Target, the ribosomal processing cysteine protease Prp from Petrotogaceae: MVKVSFYNKKVILKGHAMHGDYGQDIVCSAISSISQYTAEFLKKEKLGSYKKKNGYLKIEYSNDELSLKIIEHMKEAMISIEKDYPGNVKVEVKNK

Starting antibody Fv, heavy and light variable domains: VH: EVQLVESGGGLVQPGGSLRLSCAASGFTSYYSAFHWVRQAPGKGLEWVAYIRIINGDIDYADSVKGRFTISADTSKNTAYLQMNSLRAEDTAVYYCAREELLSLSDNGEQSDYWGQGTLVTVSS VL: DIQMTQSPSSLSASVGDRVTITCRASQDIFDELAWYQQKPGKAPKLLIYSVNELTSGVPSRFSGSGSGTDFTLTISSLQPEDFATYYCQQEFSSPDTFGQGTKVEIK

Modelled complex:
């Protein structure tokens, strides 16, 4: 199971889907692709940074309009995956 | 070699001000954060403030909010801590630390560098 | 603020002993925990980040474990240079609080 936790200025992803060798599981591939794309986009635009290790990803972002928009789209994508695979993905939205 | 050198400590009366500097050398990454951490005599470590270079994000410990201001000059690779309205409980050795955030080099490797500390004494 | 509680506050040990220090967070901090070593008159030194990742140059006798709220630093065979004070720190949410420290002394 992968837990995706959205905070005010950061997103934390933890679980088996976040280790360096993603499996053949379509859910793991979807989570990894969306999260790493978002992380790299924010880093390249100089709007954020990320920390990654096996089974763990933290994305930090600024509060500008573009960053907030890309994070909202990431959240919507993760919720959509959670709806289809509730045993594989848990999305949490925290008030921080 | 990576080095951090704090300066600006000294003796000051309550209500006074000091400005600490943390000069960094040997770094090439702009993904760093500067932290200030203090240690009162005979006590443990207390985190004070940080500034993240990539986006200018800043935060403070509640004990110093409204009195201390962190800033950075990226052209000089230097962080500053402006300390106003100093109190006796602010007496400590102030360390500057630089955290390498997810690095230009590799897959989540993290390093941390600390200066020697500078003593601030606030006495009546 | 997230409180970090270390146990014990101090301990006495002999060279060669296995030493275990615990750190408990007041809320889930995921893997955002670091361990520092500090010797008298010196700045702290980062030993372990992200719970269990050894910093370059740190001897393999140091290890970290735990997740969420309960974390452990272990020194498998204490050496003379390991007598110091050890701090945990959470990096999950500002302020980045430290534990109160654990002093490891010669028995």
């Amino acid at each position: 199971m992968v837990k995706v936790s959205f905070y005010n200025k950061k997103v934390i992803l933890k679980g088996h889907a976040m280790h360096g060798d993603y499996g053949q599981d379509i859910v793991c591939s979807a989570i990894s692709s969306i999260s790493q794309y978002t992380a790299e986009f924010l880093k390249k635009e100089k709007l954020g940074s990320y920390k990654k290790k096996n089974g763990y990803l933290k994305i930090e972002y600024s509060n500008d309009e573009l960053s907030l928009k890309i994070i909202e789209h990431m959240k919507e994508a993760m919720i959509s995956i959670e709806k289809d695979y509730p045993g594989n993905v848990k999305v949490e939205v925290k008030n921080k | 070699e990576v080095q951090l050198v704090e300066s600006g400590g000294g003796l000051v009366q309550p209500g006074g001000s000091l400005r600490l500097s943390c000069a960094a050398s040997g770094f090439t990454s702009y993904y760093s954060a500067f932290h200030w951490v203090r240690q009162a005599p005979g006590k443990g470590l207390e985190w004070v403030a940080y500034i993240r270079i990539i986006n200018g994000d800043i935060d403070y410990a509640d004990s110093v909010k409204g009195r201390f201001t962190i800033s950075a000059d990226t052209s000089k690779n230097t962080a500053y801590l402006q300390m106003n309205s100093l109190r006796a409980e602010d007496t400590a050795v102030y360390y500057c630390a630089r955290e390498e955030l997810l690095s230009l080099s590799d897959n989540g490797e993290q390093s941390d560098y600390w200066g020697q500390g500078t003593l601030v004494t606030v006495s009546s | 603020d997230i409180q970090m509680t270390q146990s014990p506050s101090s301990l006495s040990a002999s060279v060669g002993d296995r030493v275990t220090i615990t750190c408990r967070a007041s809320q889930d901090i995921f893997d955002e925990l670091a361990w520092y070593q500090q010797k008298p008159g010196k700045a702290p030194k980062l030993l372990i980040y992200s719970v269990n990742e050894l910093t370059s140059g740190v001897p393999s006798r140091f290890s970290g474990s735990g997740s969420g709220t309960d974390f452990t630093l272990t020194i498998s065979s204490l050496q003379p240079e390991d007598f110091a004070t050890y701090y945990c720190q959470q990096e999950f949410s500002s302020p980045d609080t430290f534990g109160q420290g654990t002093k490891v002394e010669i028995k």

The site was a lysine-rich surface formed mainly by strands of the target, with adjoining loops and the helix residue K43. Light D31 and light E32 formed salt bridges with target K14, K51, K53 and K58, while light F30 and light F92 lay against target Y7 and I12. The heavy chain reached target K9, K43, K46 and E60.

All structures and outcomes were in silico predictions, not measurements. Numbering is sequential along each chain rather than by an antibody scheme.

## Variant 1: heavy L101K

Heavy L101, in CDR-H3, only grazed target S49. With lysine in its place, the variant ranked lower than the starting sequence, and no reliable pose emerged. An added positive charge may have been unwelcome among so many target lysines.

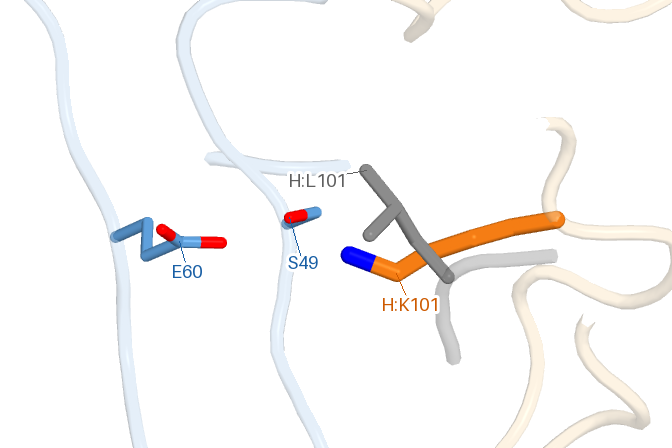
Heavy L101K near target S49 and E60, with the old side chain in gray, the new one in orange and target residues in blue. Each close-up shows one of several predicted models, with close polar atoms joined by dashes; the text follows the consensus of the predictions, so the two can differ.

## Variant 2: heavy S103V

Valine replaced heavy S103, a CDR-H3 residue in marginal contact with target K43. The substitution was predicted to be tolerated, with essentially no change in rank, and was not kept. In a shifted pose, the valine formed backbone hydrogen bonds with target Y50 and K52 and lay against K51. Lost salt bridges from light D31 to target K53 and light E32 to target K51 may have offset these gains.

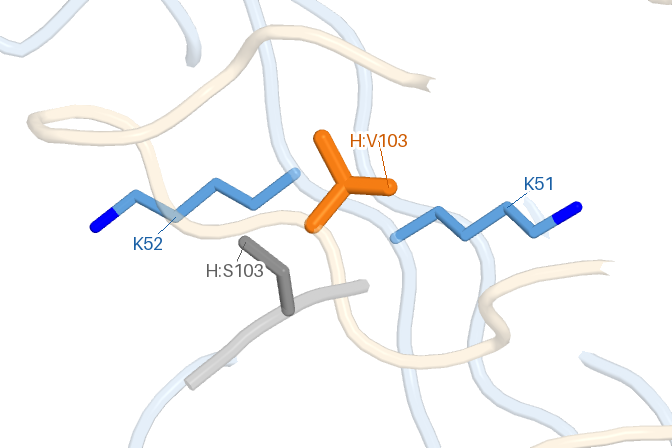
Heavy S103V with target K51 and K52, the old binder overlaid on the new pose.

## Variant 3: heavy D57Y/light N52S

Heavy D57 in CDR-H2 formed a salt bridge with target K9, and light N52 in CDR-L2 hydrogen-bonded to target K53. Predicted affinity decreased when they became tyrosine and serine, and the complex could not be modelled with confidence. Losing the charge or shortening the hydrogen-bonding side chain could each have been responsible.

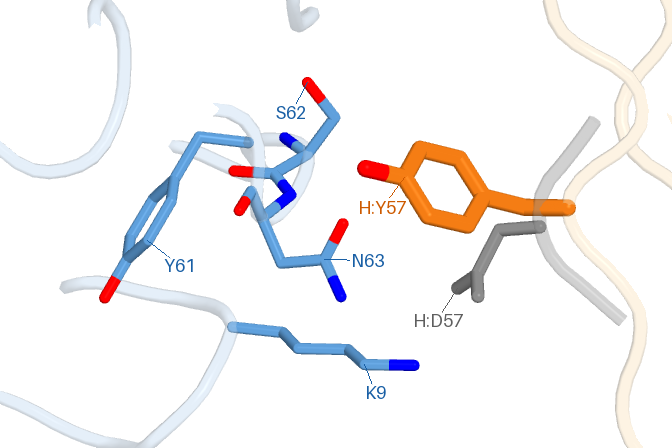
Heavy D57Y overlaid on the earlier pose, with target K9, Y61, S62 and N63.

## Variant 4: heavy N55S

Heavy N55, in CDR-H2, brushed target Y61 and S62. Substitution with serine was expected to hurt binding. The resulting pose was uncertain, but a shorter side chain may have fallen out of reach of this part of the target.

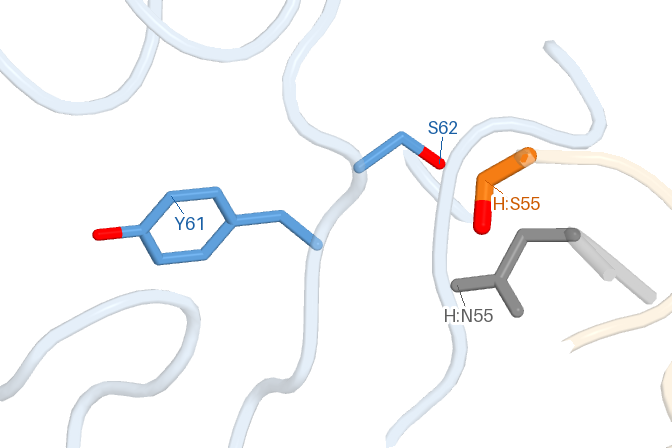
Heavy N55S beside target Y61 and S62.

## Variant 5: light F92Q

Light F92, in CDR-L3, rested against target Y7, K10 and I12 and made a backbone hydrogen bond to K10. Glutamine here was predicted to be damaging and gave no dependable pose. A flexible polar amide was probably a poor replacement for a ring covering nonpolar surface.

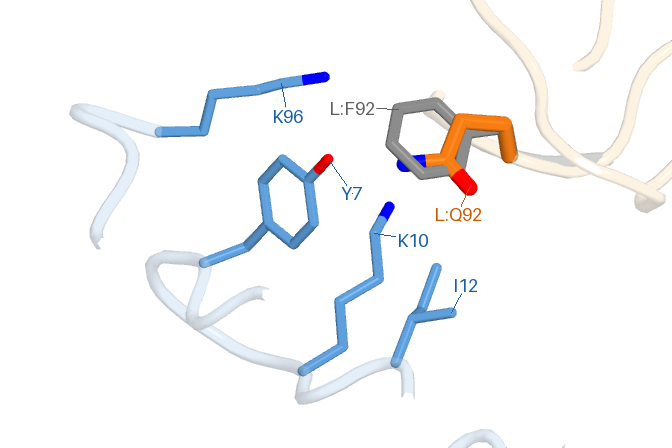
Light F92Q overlaid on the earlier pose, with target Y7, K10, I12 and K96.

## Variant 6: heavy Y31S

Serine replaced heavy Y31, which leaned on target K43 from CDR-H1. The variant ranked higher and became the parent sequence. The serine made no consistent target contact, but light E91 gained a salt bridge with target K51. Removing the bulky ring may have let the antibody settle differently, although the local contacts did not explain the gain.

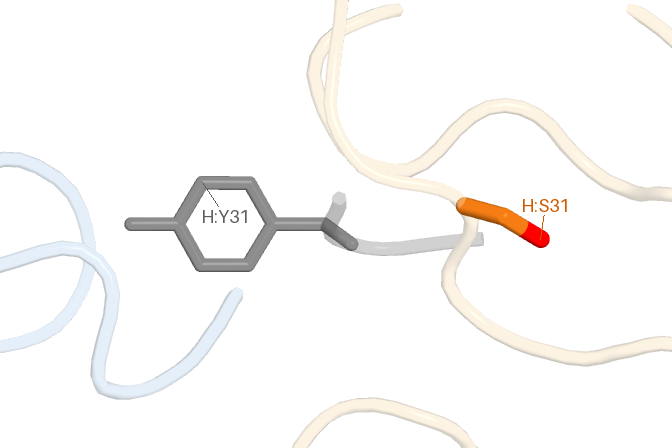
Heavy Y31S, the old binder overlaid on the new pose, with no target residue near enough to draw.

## Variant 7: heavy L101K

In the new parent sequence, heavy L101 still made only glancing contact with target S49. Lysine again decreased predicted affinity and left the pose unresolved. The same result in two backgrounds suggested that positive charge, or loss of the leucine, suited this position poorly.

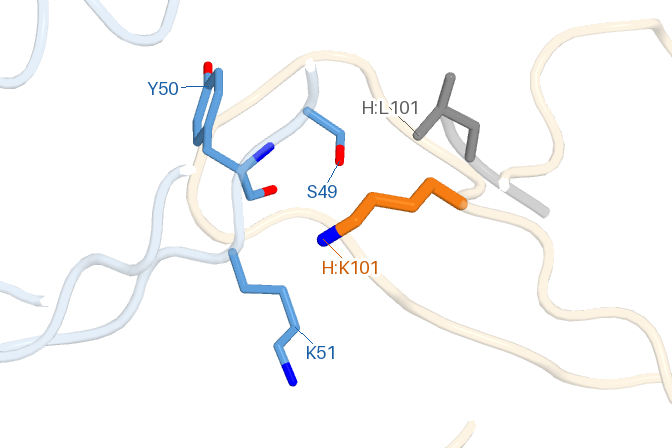
Heavy L101K overlaid on the earlier pose, with target S49, Y50 and K51.

## Variant 8: heavy N55D

Heavy N55, now packed against target S62, was changed to aspartate. Predicted affinity increased greatly, and the substitution was carried forward. The aspartate contacted target S62 and N63 and hydrogen-bonded to the N63 backbone. Heavy R52 exchanged its salt bridge with target E60 for a hydrogen bond to the target Y61 backbone, and heavy Y30 gained one to the target G48 backbone. Aspartate, similar in size to asparagine but a stronger hydrogen-bond acceptor, probably anchored CDR-H2 on this loop.

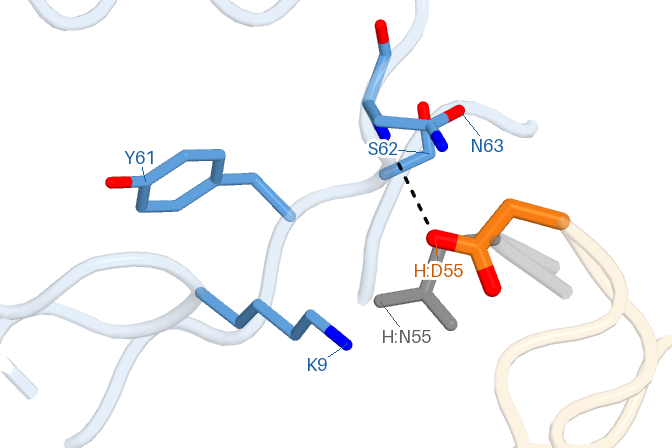
Heavy N55D with target K9, Y61, S62 and N63.

## Variant 9: heavy S103V

Heavy S103 lightly touched target K43 and Y50 in this parent sequence. With valine there, the variant ranked far lower. The pose shifted, light E53 lost contact with target K53, and the valine merely skimmed target K43. The backbone bonds of variant 2 did not appear, so the rearrangement apparently went uncompensated.

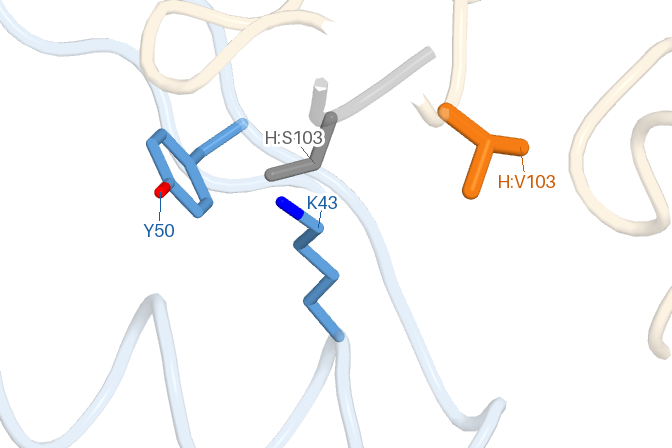
Heavy S103V beside target K43 and Y50.

## Variant 10: heavy L104E/light F30R

Heavy L104 in CDR-H3 had no stable target contact, whereas light F30 in CDR-L1 packed against target K3, I12 and Y56. Changing them to glutamate and arginine was predicted to be damaging. Both formed salt bridges, heavy E104 with target K43 and light R30 with target E92. However, the pose moved, placing heavy R52 near target K9 and heavy E99 near target E60, and light D31 lost its bridge to target K53. Lost packing and like-charge repulsion plausibly outweighed the new bridges, though neither substitution was isolated.

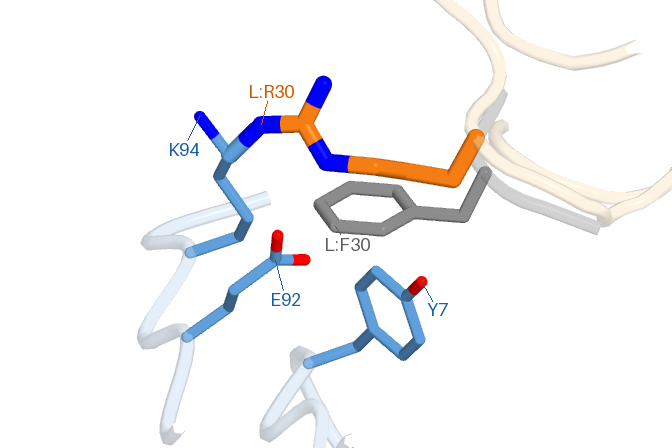
Light F30R with target Y7, E92 and K94, the old binder overlaid on the new pose.

## Variant 11: heavy S103V/L104E

Valine replaced heavy S103, at the fringe of target K43 and Y50, and glutamate replaced the unengaged heavy L104. The pair was expected to help binding and entered the parent sequence. Heavy V103 formed backbone hydrogen bonds with target Y50 and K52. Heavy E104 lay on target Y50 and formed a salt bridge with K43, despite the nearby negative charge of target E40. Because valine alone had ranked far lower on the same parent, the glutamate probably held the loop in a useful arrangement. It was not tested alone.

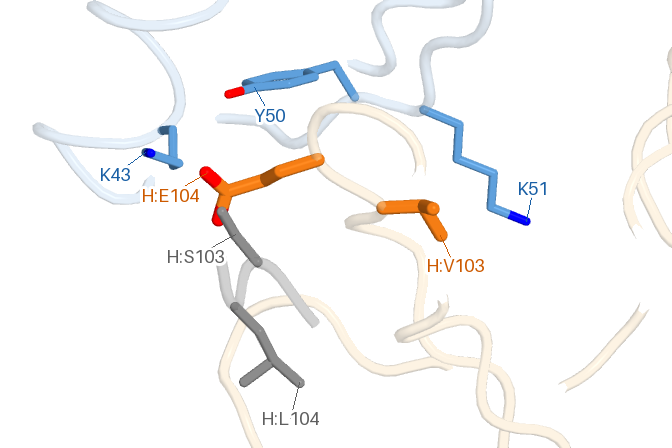
Heavy S103V/L104E with target K43, Y50 and K51, the old binder overlaid on the new pose.

## Variant 12: heavy D55T

Heavy D55, which contacted target S62 in this parent sequence, became threonine. Predicted affinity decreased sharply. Threonine kept that contact, but the hydrogen bonds from heavy Y30 and heavy R52 to the target backbone at K43 and Y61 were lost. A neutral, branched side chain may have unsettled the surrounding loops.

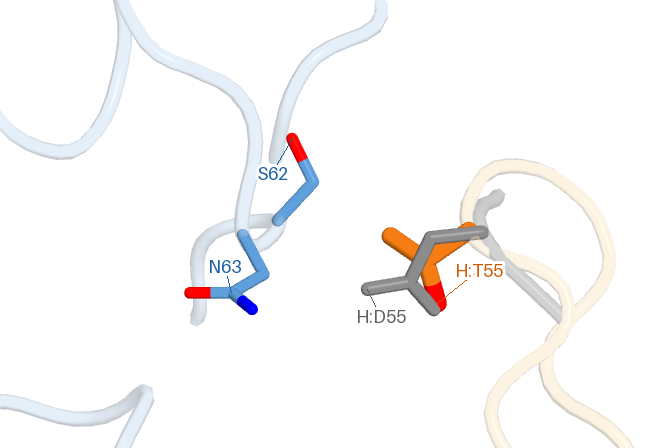
Heavy D55T beside target S62 and N63.

## Variant 13: heavy L102D

Aspartate replaced heavy L102, a CDR-H3 residue packed against target K43, S49 and Y50. This was predicted to be advantageous and was retained. The aspartate had no persistent target contact, but the loop's bonds changed. Heavy N107 paired with the backbone of target K52, and heavy V103 gained a backbone hydrogen bond to target K43 while losing one to Y50. The benefit may have come from this rearrangement or from general attraction to the basic surface.

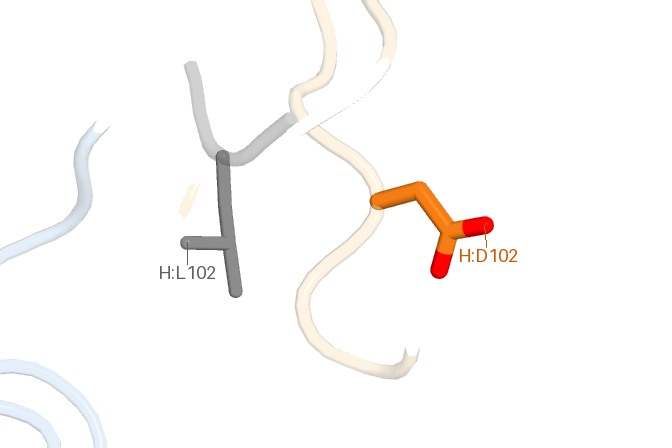
Heavy L102D, the old binder overlaid on the new pose, with no target residue near enough to draw.

## Variant 14: light F92Y

Tyrosine added a hydroxyl to light F92, which still sat on target Y7, K10 and I12. The variant ranked lower than the parent sequence. Of those contacts only Y7 remained, the pose shifted, and heavy N107 disengaged from target K52. Together with the glutamine result, this suggested that the patch accommodated polar groups poorly.

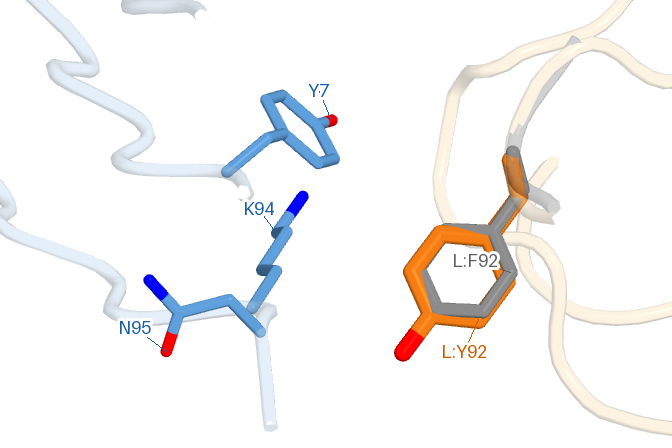
Light F92Y with target Y7, K94 and N95, the old binder overlaid on the new pose.

## Variant 15: light E53H

Light E53, in CDR-L2, lay against target K53. Histidine in its place was expected to hurt binding. The packing persisted, so the contacts did not explain the result, although removing a negative charge beside a lysine may have contributed.

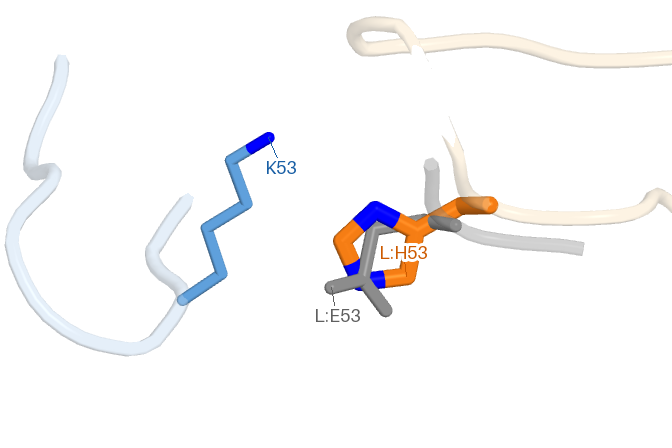
Light E53H beside target K53.

## Variant 16: heavy D55T

Threonine replaced heavy D55, which now contacted target S62 and N63 and hydrogen-bonded to the N63 backbone. The variant ranked far lower. Threonine touched only target S62, and heavy R52 left the target Y61 backbone for a salt bridge with E60. With serine, asparagine and threonine all less favored, the position appeared to need both the reach and the carboxylate of aspartate.

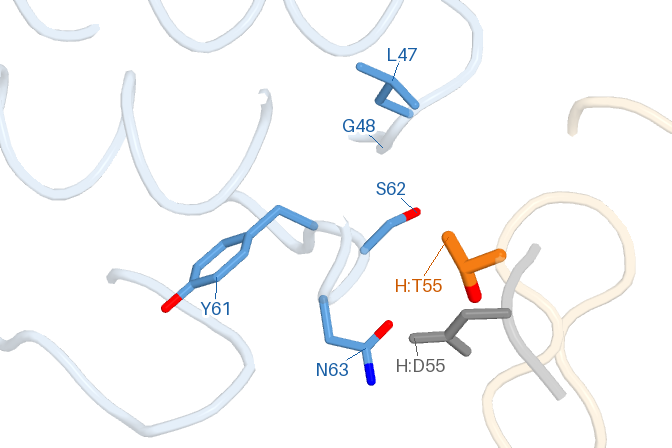
Heavy D55T with target L47, G48, Y61, S62 and N63.

## Variant 17: heavy Y30H

Heavy Y30, in CDR-H1, packed against target K46 and hydrogen-bonded to the backbone of target K43 and G48. Predicted affinity decreased with histidine. The new ring kept the packing but not the hydrogen bonds, probably because it could not reach as far as the tyrosine hydroxyl.

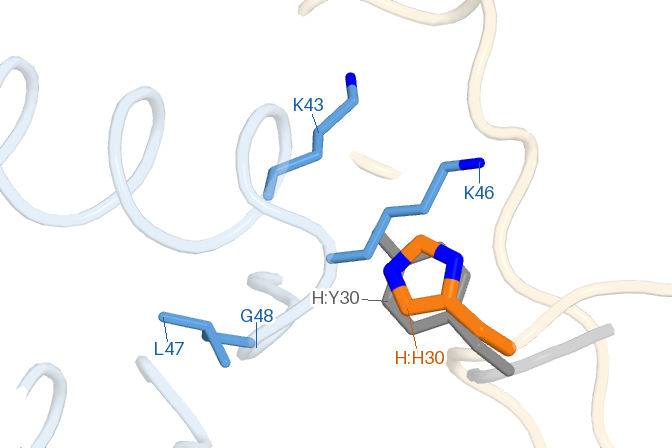
Heavy Y30H with target K43, K46, L47 and G48.

## Final design and target preferences

The best design carried heavy Y31S/N55D/L102D/S103V/L104E and an unchanged light chain. It ranked far higher than the start, and its interface was predicted with confidence.

Final sequence: VH: EVQLVESGGGLVQPGGSLRLSCAASGFTSYSSAFHWVRQAPGKGLEWVAYIRIIDGDIDYADSVKGRFTISADTSKNTAYLQMNSLRAEDTAVYYCAREELDVESDNGEQSDYWGQGTLVTVSS VL: DIQMTQSPSSLSASVGDRVTITCRASQDIFDELAWYQQKPGKAPKLLIYSVNELTSGVPSRFSGSGSGTDFTLTISSLQPEDFATYYCQQEFSSPDTFGQGTKVEIK

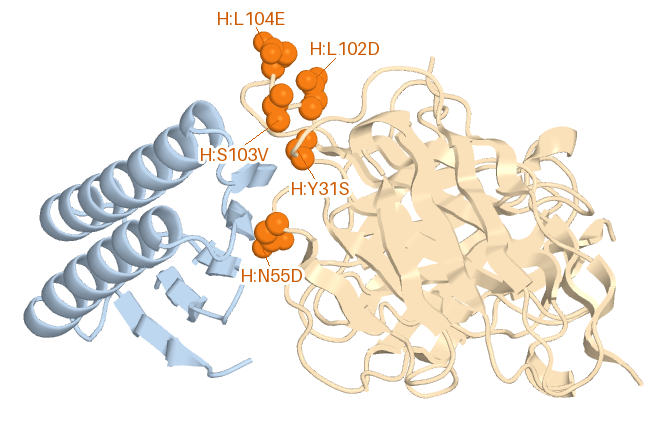
The final complex, with the target in pale blue, the binder in pale orange and side chains that differ from the start as orange spheres.

The predictions favored an acidic binder with well-placed aromatic rings. Light D31, E32 and E91 paired with target K14, K51, K53 and K58, and heavy D57 with target K9, although none of these was varied alone. Glutamate was preferred to histidine at light 53. Phenylalanines at light 30 and 92 covered the patch around target Y7 and I12, with the clearer evidence at light 92.

On the heavy chain, the strongest preference was for aspartate at 55, which joined heavy R52 and heavy Y30 in hydrogen-bonding to the target backbone. A small serine was favored over tyrosine at heavy 31. CDR-H3 fared best with acidic residues at heavy 102 and 104, and valine at heavy 103 was favored only alongside heavy E104.

The predictions argued against lysine at heavy 101, serine or threonine at heavy 55, histidine at heavy 30 and polar groups at light 92. New salt bridges did not ensure a higher rank when existing packing or backbone hydrogen bonds were lost.